Shaping a Minibinder to the Strands of a Multi-Ubiquitin Domain Protein

A lone alanine, offering only a methyl group amid aspartates and glutamates, marked the site addressed here. The target was a multi-ubiquitin domain-containing protein from Actinomycetota, possibly a single domain of it, and the binder was a 90-residue minibinder. Every structure and every effect on binding described here was predicted by computation, not measured.

Target sequence: MTHEDHVKTYRIYVNGVEKDVDHDVLTYGEVVSLFIAQPVEGTIYAVSFEHAKEPKEGELVAGGSVTIKQNTEFDVDDTGRS

Starting binder sequence: NQQLQQVAQQFMQLIKKGAGPEKRHLAAKRAARKFTEQQVEQIYRELMRRAKSPEEKILAYELYILIIEIKIKRRLYRALRAARQKKKQQ

Modelled complex:
């Protein structure tokens, strides 16, 4: 059986809400989309993380990415229009 | 104490440069992770001492409130996670 249910998933948290992802490198855009499926045009989202793989914690900006592990936590805030 | 004064200086530079909301939020997130509420109060007092104008004092207060809000949210996120884990065990 070649079934997709053998793909490794990561349990992470976005603003305390559990999310499942199937890959370990998440981009800024992916994290924002996990917070809000249709980001508001013109809105800047500030993203920080902790309990990741490398770096273990920090800030994530547009164009960046982070390598996660199980139970990585993201904190996403809507900072309003720039 | 020396570390806290250096952080206050960094925040004052953000305020003087007119840093945008993203940079202010990211700085606040770093401070919320690194320092206790007591240390954040000390940073705030130093900011207020350094602030020269009403605008600078307002921005210093806003930054302090933002840091505290982030710390409260972090506690909430941990509580939410713990409650969900407990529910899964039932």
């Amino acid at each position: 059986m070649t079934h997709e249910d053998h793909v490794k998933t990561y349990r992470i948290y976005v603003n305390g809400v559990e999310k499942d992802v199937d890959h370990d490198v998440l981009t800024y855009g992916e994290v924002v989309s996990l917070f809000i499926a249709q980001p508001v045009e013109g809105t800047i989202y500030a993203v920080s993380f902790e309990h990741a793989k490398e770096p273990k914690e920090g800030e994530l900006v547009a164009g960046g990415s982070v390598t996660i592990k199980q139970n990585t936590e993201f904190d996403v805030d809507d900072t309003g229009r720039s | 104490n020396q570390q806290l004064q250096q952080v206050a200086q960094q925040f004052m530079q953000l305020i003087k440069k007119g840093a945008g909301p993203e940079k202010r939020h990211l700085a606040a997130k770093r401070a919320a992770r690194k320092f206790t509420e007591q240390q954040v109060e000390q940073i705030y007092r130093e900011l207020m001492r350094r602030a020269k104008s009403p605008e600078e004092k307002i921005l210093a207060y806003e930054l302090y409130i933002l840091i505290i809000e982030i710390k409260i949210k972090r506690r909430l996120y941990r509580a939410l996670r713990a409650a969900r884990q407990k529910k899964k065990q039932q």

The binder met the target with two helices. Helix 2 lay over the target's Ala46 and reached its Glu59, Asp75 and Asp77, while helix 4 faced further acidic residues and the target's Asn15–Gly16 loop. All substitutions were made in the binder.

Trial 1 made Gln85Glu in helix 4, where the glutamine hydrogen-bonded to the target's Tyr13. The variant ranked about level with the starting design and was not kept. Glutamate preserved the hydrogen bond and formed a salt bridge with target Arg11, but it also sat near target Glu18, so attraction and repulsion may have cancelled.

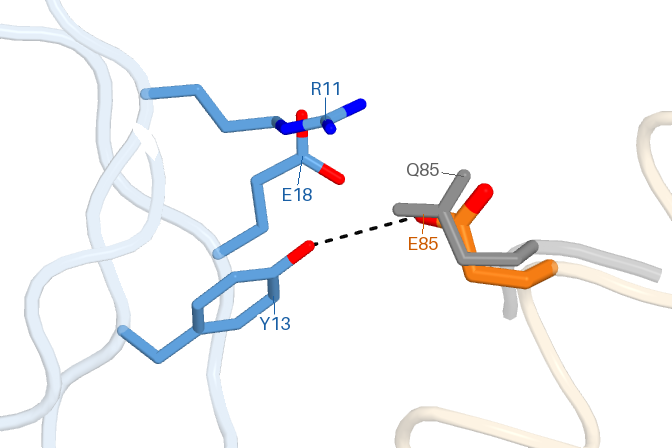
Gln85Glu, with the old side chain in gray, the new one in orange, and target Arg11, Tyr13 and Glu18 in blue. Only one of the repeated predictions is pictured each time, with dashes for its possible hydrogen bonds; a bond that most other predictions lack is treated as absent in the text.

Trial 2 combined Lys73Arg and Leu80Tyr in helix 4. The lysine formed a salt bridge with target Asp77, and the leucine rested against target Gly16. This pair ranked far lower than the start. The binder took up a different position, in which neither new residue held a steady contact. The bulkier tyrosine may have fitted poorly against the loop, though either substitution could have been responsible.

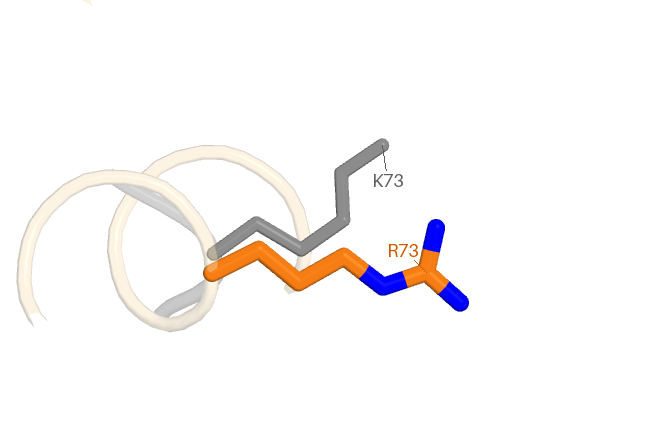
Lys73Arg, with the old binder laid onto the new pose and no target residue near enough to draw.

In trial 3, Arg74Trp and Lys88Gly replaced helix 4 residues that formed salt bridges with the target's Glu50 and Glu18, respectively. The result ranked far below the start, and the binder could no longer be placed reliably. Removing two positive charges opposite acidic partners was a plausible cause, although glycine also tends to destabilize a helix.

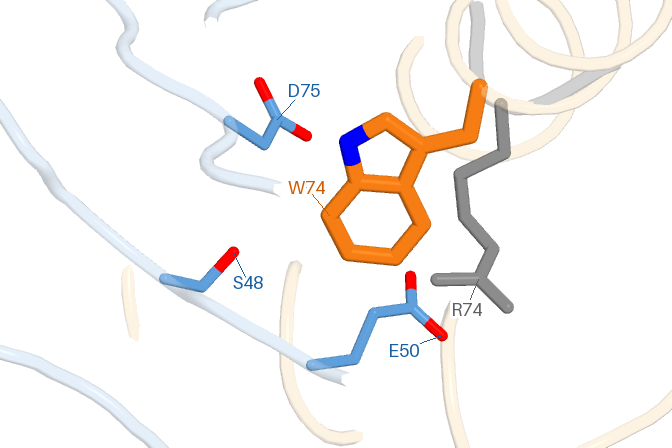
Arg74Trp overlaid on the earlier pose, near target Ser48, Glu50 and Asp75.

Trial 4 tested His25Phe in helix 2, where the histidine lay against target Ala46 and Thr79. The ranking hardly moved, and histidine stayed. The phenyl ring kept both contacts and added target Asp77, while binder Lys29 traded its salt bridge with target Asp75 for a hydrogen bond to target Ser48. Either ring seemed to suit the position.

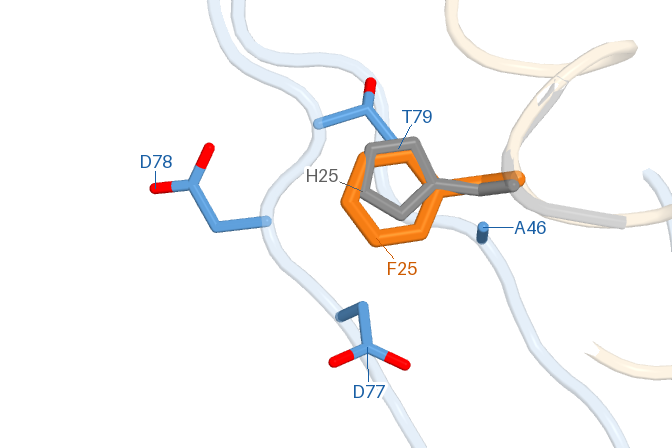
His25Phe beside target Ala46, Asp77, Asp78 and Thr79.

Trial 5 paired Arg30Gln in helix 2 with Arg74Glu in helix 4. These arginines formed salt bridges with target Glu59 and Glu50, respectively. The variant ranked far lower than the start and gave no dependable model of the complex. Since glutamate put a negative charge where the target presented its own, repulsion was a likely contributor.

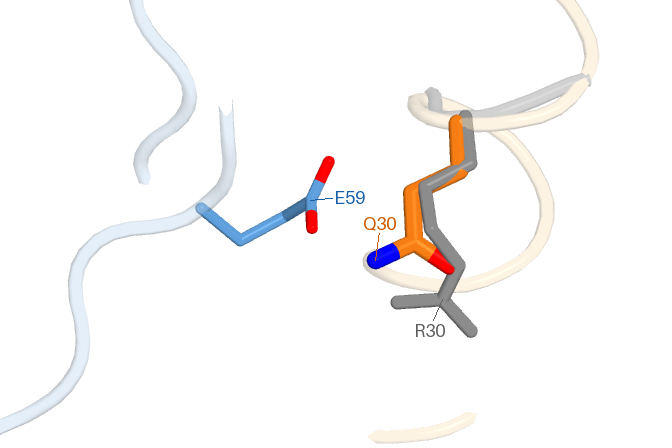
Arg30Gln overlaid on the earlier pose, beside target Glu59.

Trial 6 made Leu80Gln alone, changing the leucine that covered target Gly16. It ranked lower than the start. Glutamine only grazed the glycine, and a new salt bridge between binder Arg74 and target Asp75 did not compensate. Glycine leaves the backbone exposed, and a nonpolar side chain probably lay against that surface more comfortably than a polar amide.

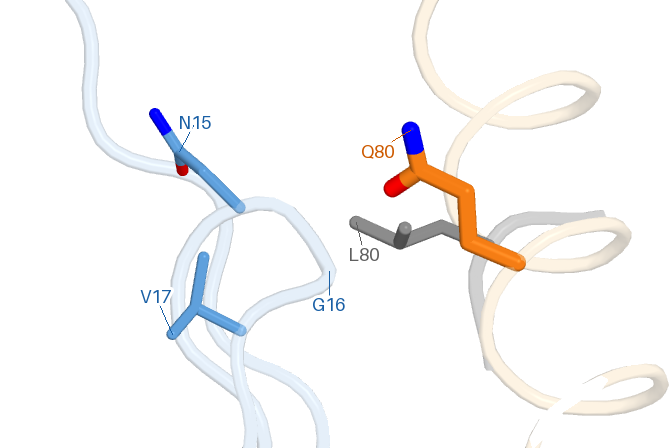
Leu80Gln facing target Asn15, Gly16 and Val17.

Trial 7 brought together Lys29Ile and Gln85Arg. From helix 2, Lys29 stretched across the target's Ala46 and Ser48, paired with its Asp75 and Asp77, and hydrogen-bonded to the Asp75 backbone; Gln85 bonded to target Tyr13. The combination ranked below the start. Isoleucine touched only Ala46, the arginine found no steady partner, and binder Lys73 lost its salt bridge, although the early part of helix 2 gained contact with target Ile44. A short, branched residue may have lacked the reach needed at position 29, but the lost Tyr13 bond could also have mattered.

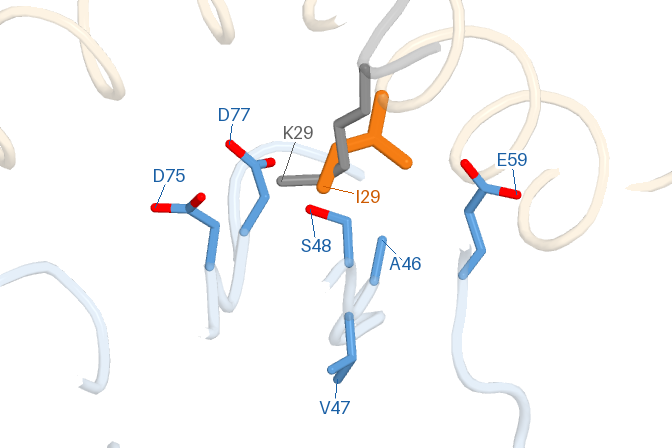
Lys29Ile among target Ala46, Ser48, Asp75 and Asp77.

In trial 8, Arg33Tyr changed a helix 2 residue that touched target Gly58 and paired with target Glu59, while Arg84Ile changed a helix 4 residue that just brushed target Glu18. The design ranked far lower than the start, with no reliable placement on the target. Arg33 had more contact to lose, making it the likelier cause, but both substitutions removed positive charge.

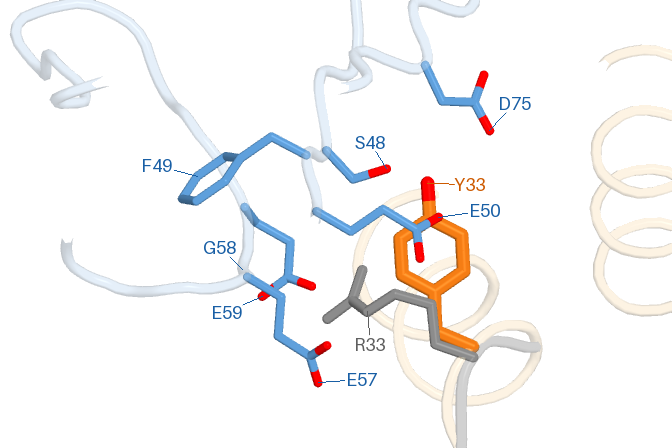
Arg33Tyr overlaid on the earlier pose, near target Glu50, Glu57, Gly58 and Glu59.

Trial 9 introduced Leu26Met and Tyr77Leu. Leu26, in helix 2, sat against target Ala46 and Glu59, and Tyr77, in helix 4, covered target Asn15 and Gly16. A far lower rank than the start followed, and the arrangement of the complex became uncertain. Leucine may have been a poor replacement for a broad ring over the loop, though the methionine's share was unknown.

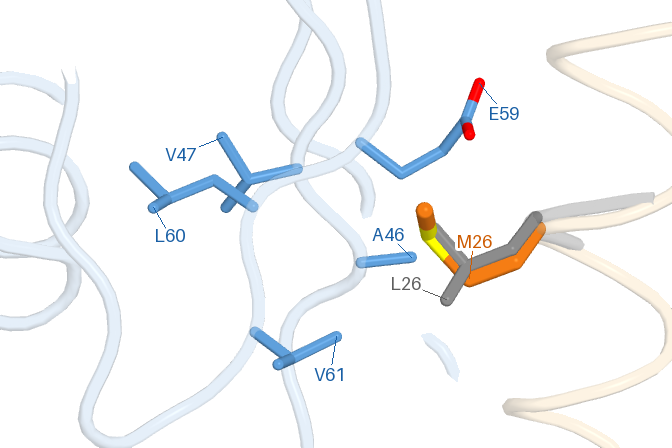
Leu26Met overlaid on the earlier pose, near target Ala46, Val47 and Glu59.

Trial 10 tested Arg30Ile, replacing an arginine that both leaned on target Glu59 and paired with its charge. The variant ranked about the same as the start and was set aside. Isoleucine still touched Glu59 without the salt bridge, and among several shifts elsewhere, target Asp75 changed partners from binder Lys29 to Arg78. The charge at position 30 thus appeared dispensable, which pointed toward Arg74Glu as the greater problem in trial 5.

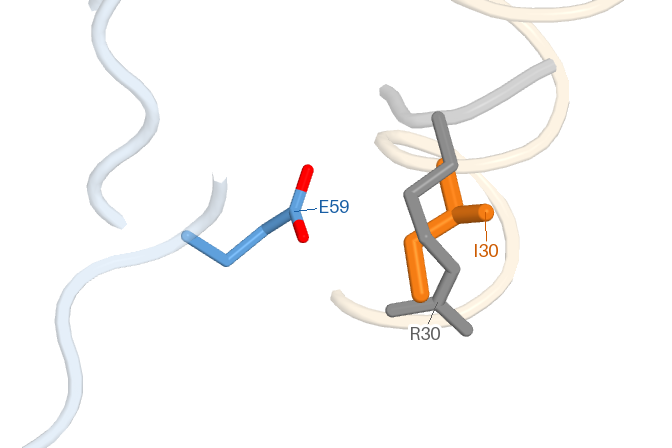
Arg30Ile beside target Glu59.

Trial 11 joined Glu22Gln in helix 2 with Leu80Ile in helix 4; the original residues touched target Ile44 and Gly16, respectively. The rank was essentially unchanged, and the pair was not adopted. Gln22 kept its contact and added a hydrogen bond to the backbone of target Tyr45, whereas Ile80 lost steady contact with the loop. A gain may have offset a loss, or both effects may have been small.

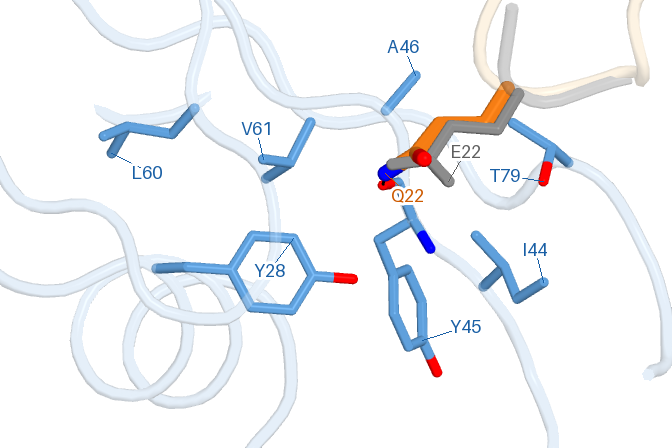
Glu22Gln near target Ile44, Tyr45 and Ala46.

Trial 12 again made Glu22Gln beside target Ile44, now with Ile70Ser at a helix 4 position that scarcely reached target Asp75. This design ranked higher than the start and became the best design so far, carrying both substitutions forward. Gln22 again bonded to the target's Tyr45 backbone, Ser70 remained marginal, and binder Lys29 lost its backbone hydrogen bond. An amide can donate a hydrogen bond and brings no negative charge to an acidic site, which may have helped, but the serine's contribution could not be separated.

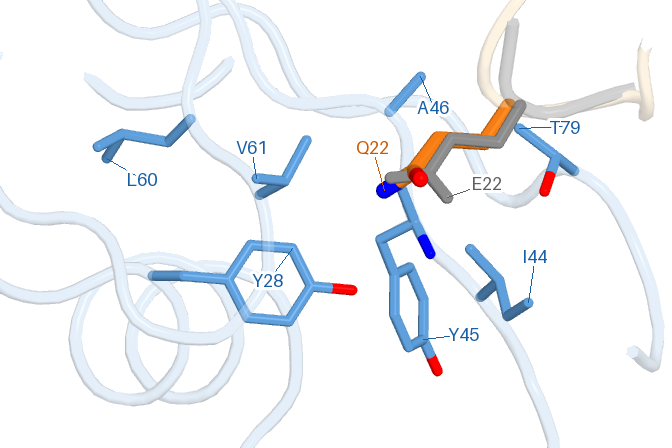
Glu22Gln with target Tyr28, Ile44, Tyr45 and Ala46.

Trial 13 applied Arg33Met and Tyr77Gln. Arg33 now lay against the target's Glu50 and paired with its Glu57 and Glu59, while Tyr77 still covered the target loop. The variant ranked far lower than the best design so far and could not be positioned with confidence. As in trials 8 and 9, loss of the charge, the ring or both was a reasonable explanation.

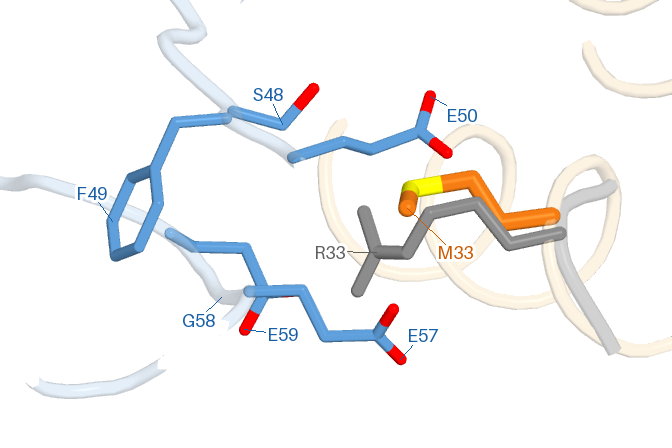
Arg33Met overlaid on the earlier pose, near target Glu50, Glu57 and Glu59.

In trial 14, Lys29Arg altered the residue running from target Ala46 to Asp75 and Asp77, and Tyr77Asp altered the ring over target Asn15 and Gly16. The rank fell far below that of the best design so far, and no trustworthy complex emerged. Arginine conserved the charge, so suspicion fell more on the aspartate, which replaced a ring with an acid near an acidic surface.

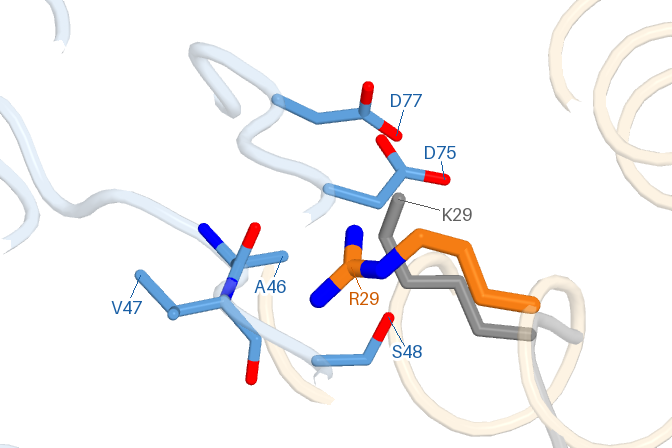
Lys29Arg overlaid on the earlier pose, near target Ala46, Ser48, Asp75 and Asp77.

Trial 15 made Pro21Val and Leu26Ile in helix 2. The proline lightly touched target Thr79, and the leucine contacted target Ala46 and Glu59. Together they ranked lower than the best design so far. Valine settled against Thr79, but isoleucine lost Ala46. Branching close to the backbone may have kept it from reaching the small alanine.

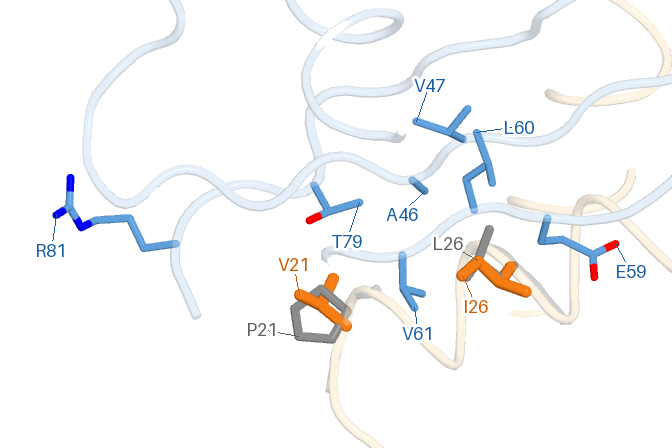
Leu26Ile and Pro21Val with target Ala46, Glu59 and Thr79.

Trial 16 tested Lys34His, at a helix 2 position with no steady target contact. It ranked higher and was kept as the best design so far. Histidine hydrogen-bonded to target Glu57, and binder Leu26 gained contact with target Val47. The compact ring probably held its donor group in place better than the flexible lysine had.

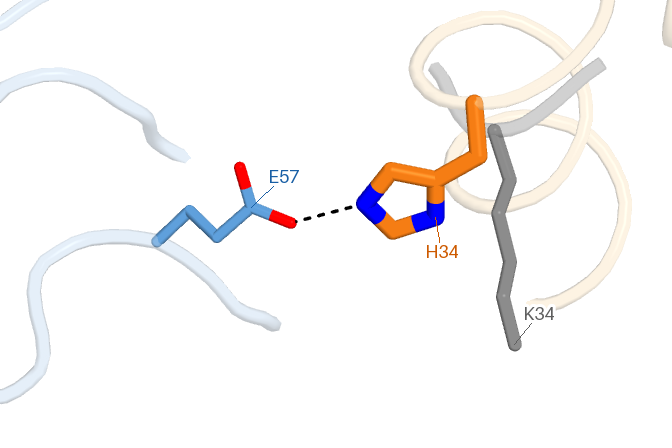
Lys34His beside target Glu57.

Trial 17 combined Pro21Lys, at the proline grazing target Thr79, with Leu26Tyr, at the leucine now touching target Ala46, Val47 and Glu59. The variant ranked far lower than the best design so far. Lysine lay against Thr79, and tyrosine kept the leucine's contacts while bonding to the backbone of target Val47 and Leu60. Binder His25 lost target Ala46, but the contacts did not explain so large a fall.

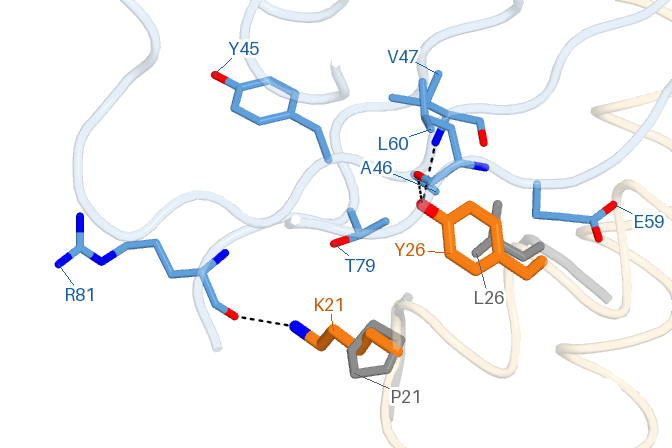
Leu26Tyr and Pro21Lys with target Ala46, Val47, Glu59, Leu60 and Thr79.

Trial 18 made Lys29Met and Arg84Phe. Lys29 crossed the target's Ala46 and Ser48 to pair with its Asp75 and Asp77, while Arg84 only skimmed target Gly16, Val17 and Glu18. The pair ranked higher than the best design so far, and both were retained. Methionine gave up the salt bridges but lay against the same residues, and Phe84 only brushed Gly16. Elsewhere, binder His25 and Tyr77 gained hydrogen bonds to target Asp77 and Asn15, respectively, and binder Arg74 paired with target Asp75. An unbranched methionine may have preserved the lysine's reach while other residues satisfied the acids, though neither substitution was tested alone.

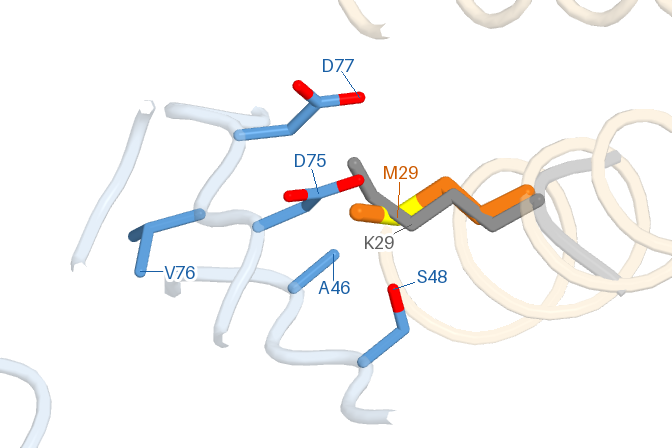
Lys29Met among target Ala46, Ser48, Asp75 and Asp77.

The design from trial 18 was the best overall. Carrying Glu22Gln, Lys29Met, Lys34His, Ile70Ser and Arg84Phe, it ranked far higher than the start, and its interface was predicted with confidence.

Final binder sequence: NQQLQQVAQQFMQLIKKGAGPQKRHLAAMRAARHFTEQQVEQIYRELMRRAKSPEEKILAYELYILIIESKIKRRLYRALRAAFQKKKQQ

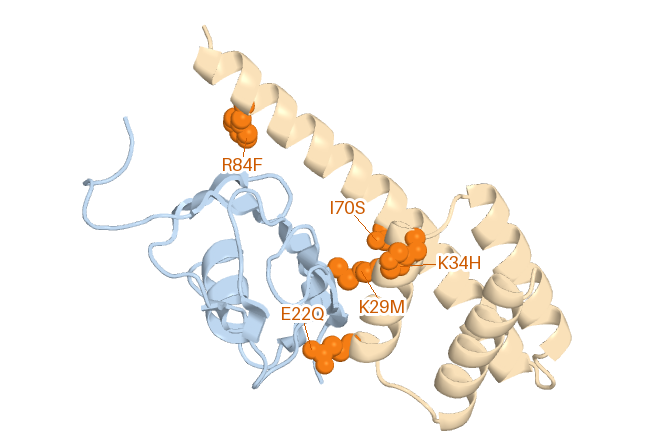
The final complex, with the target in pale blue, the binder in pale orange, and side chains that differ from the start as orange spheres.

Against this target, the predictions favored nonpolar side chains over Ala46, surrounded by positive charges and hydrogen-bond donors. On binder helix 2, that meant leucine at 26 and a long, unbranched residue such as methionine at 29. Around them lay glutamine at 22 for the target's Tyr45 backbone, a ring at 25, arginine at 33 for target Glu59, and histidine at 34 for target Glu57, the only gain traced to a single substitution. Position 30 tolerated losing its charge. On helix 4, the favored designs kept tyrosine at 77 and leucine at 80 over the target loop, with basic residues at 73, 74, 78, 81 and 88 facing the target's acids.

The predictions disfavored glutamine at binder position 80. They also disfavored designs with an acid at 74 or 77, isoleucine at 26 or 29, tyrosine at 26 or 80, or any tested replacement of Arg33, Arg74 or Tyr77, although these cautions all came from paired substitutions and were less certain for any one position.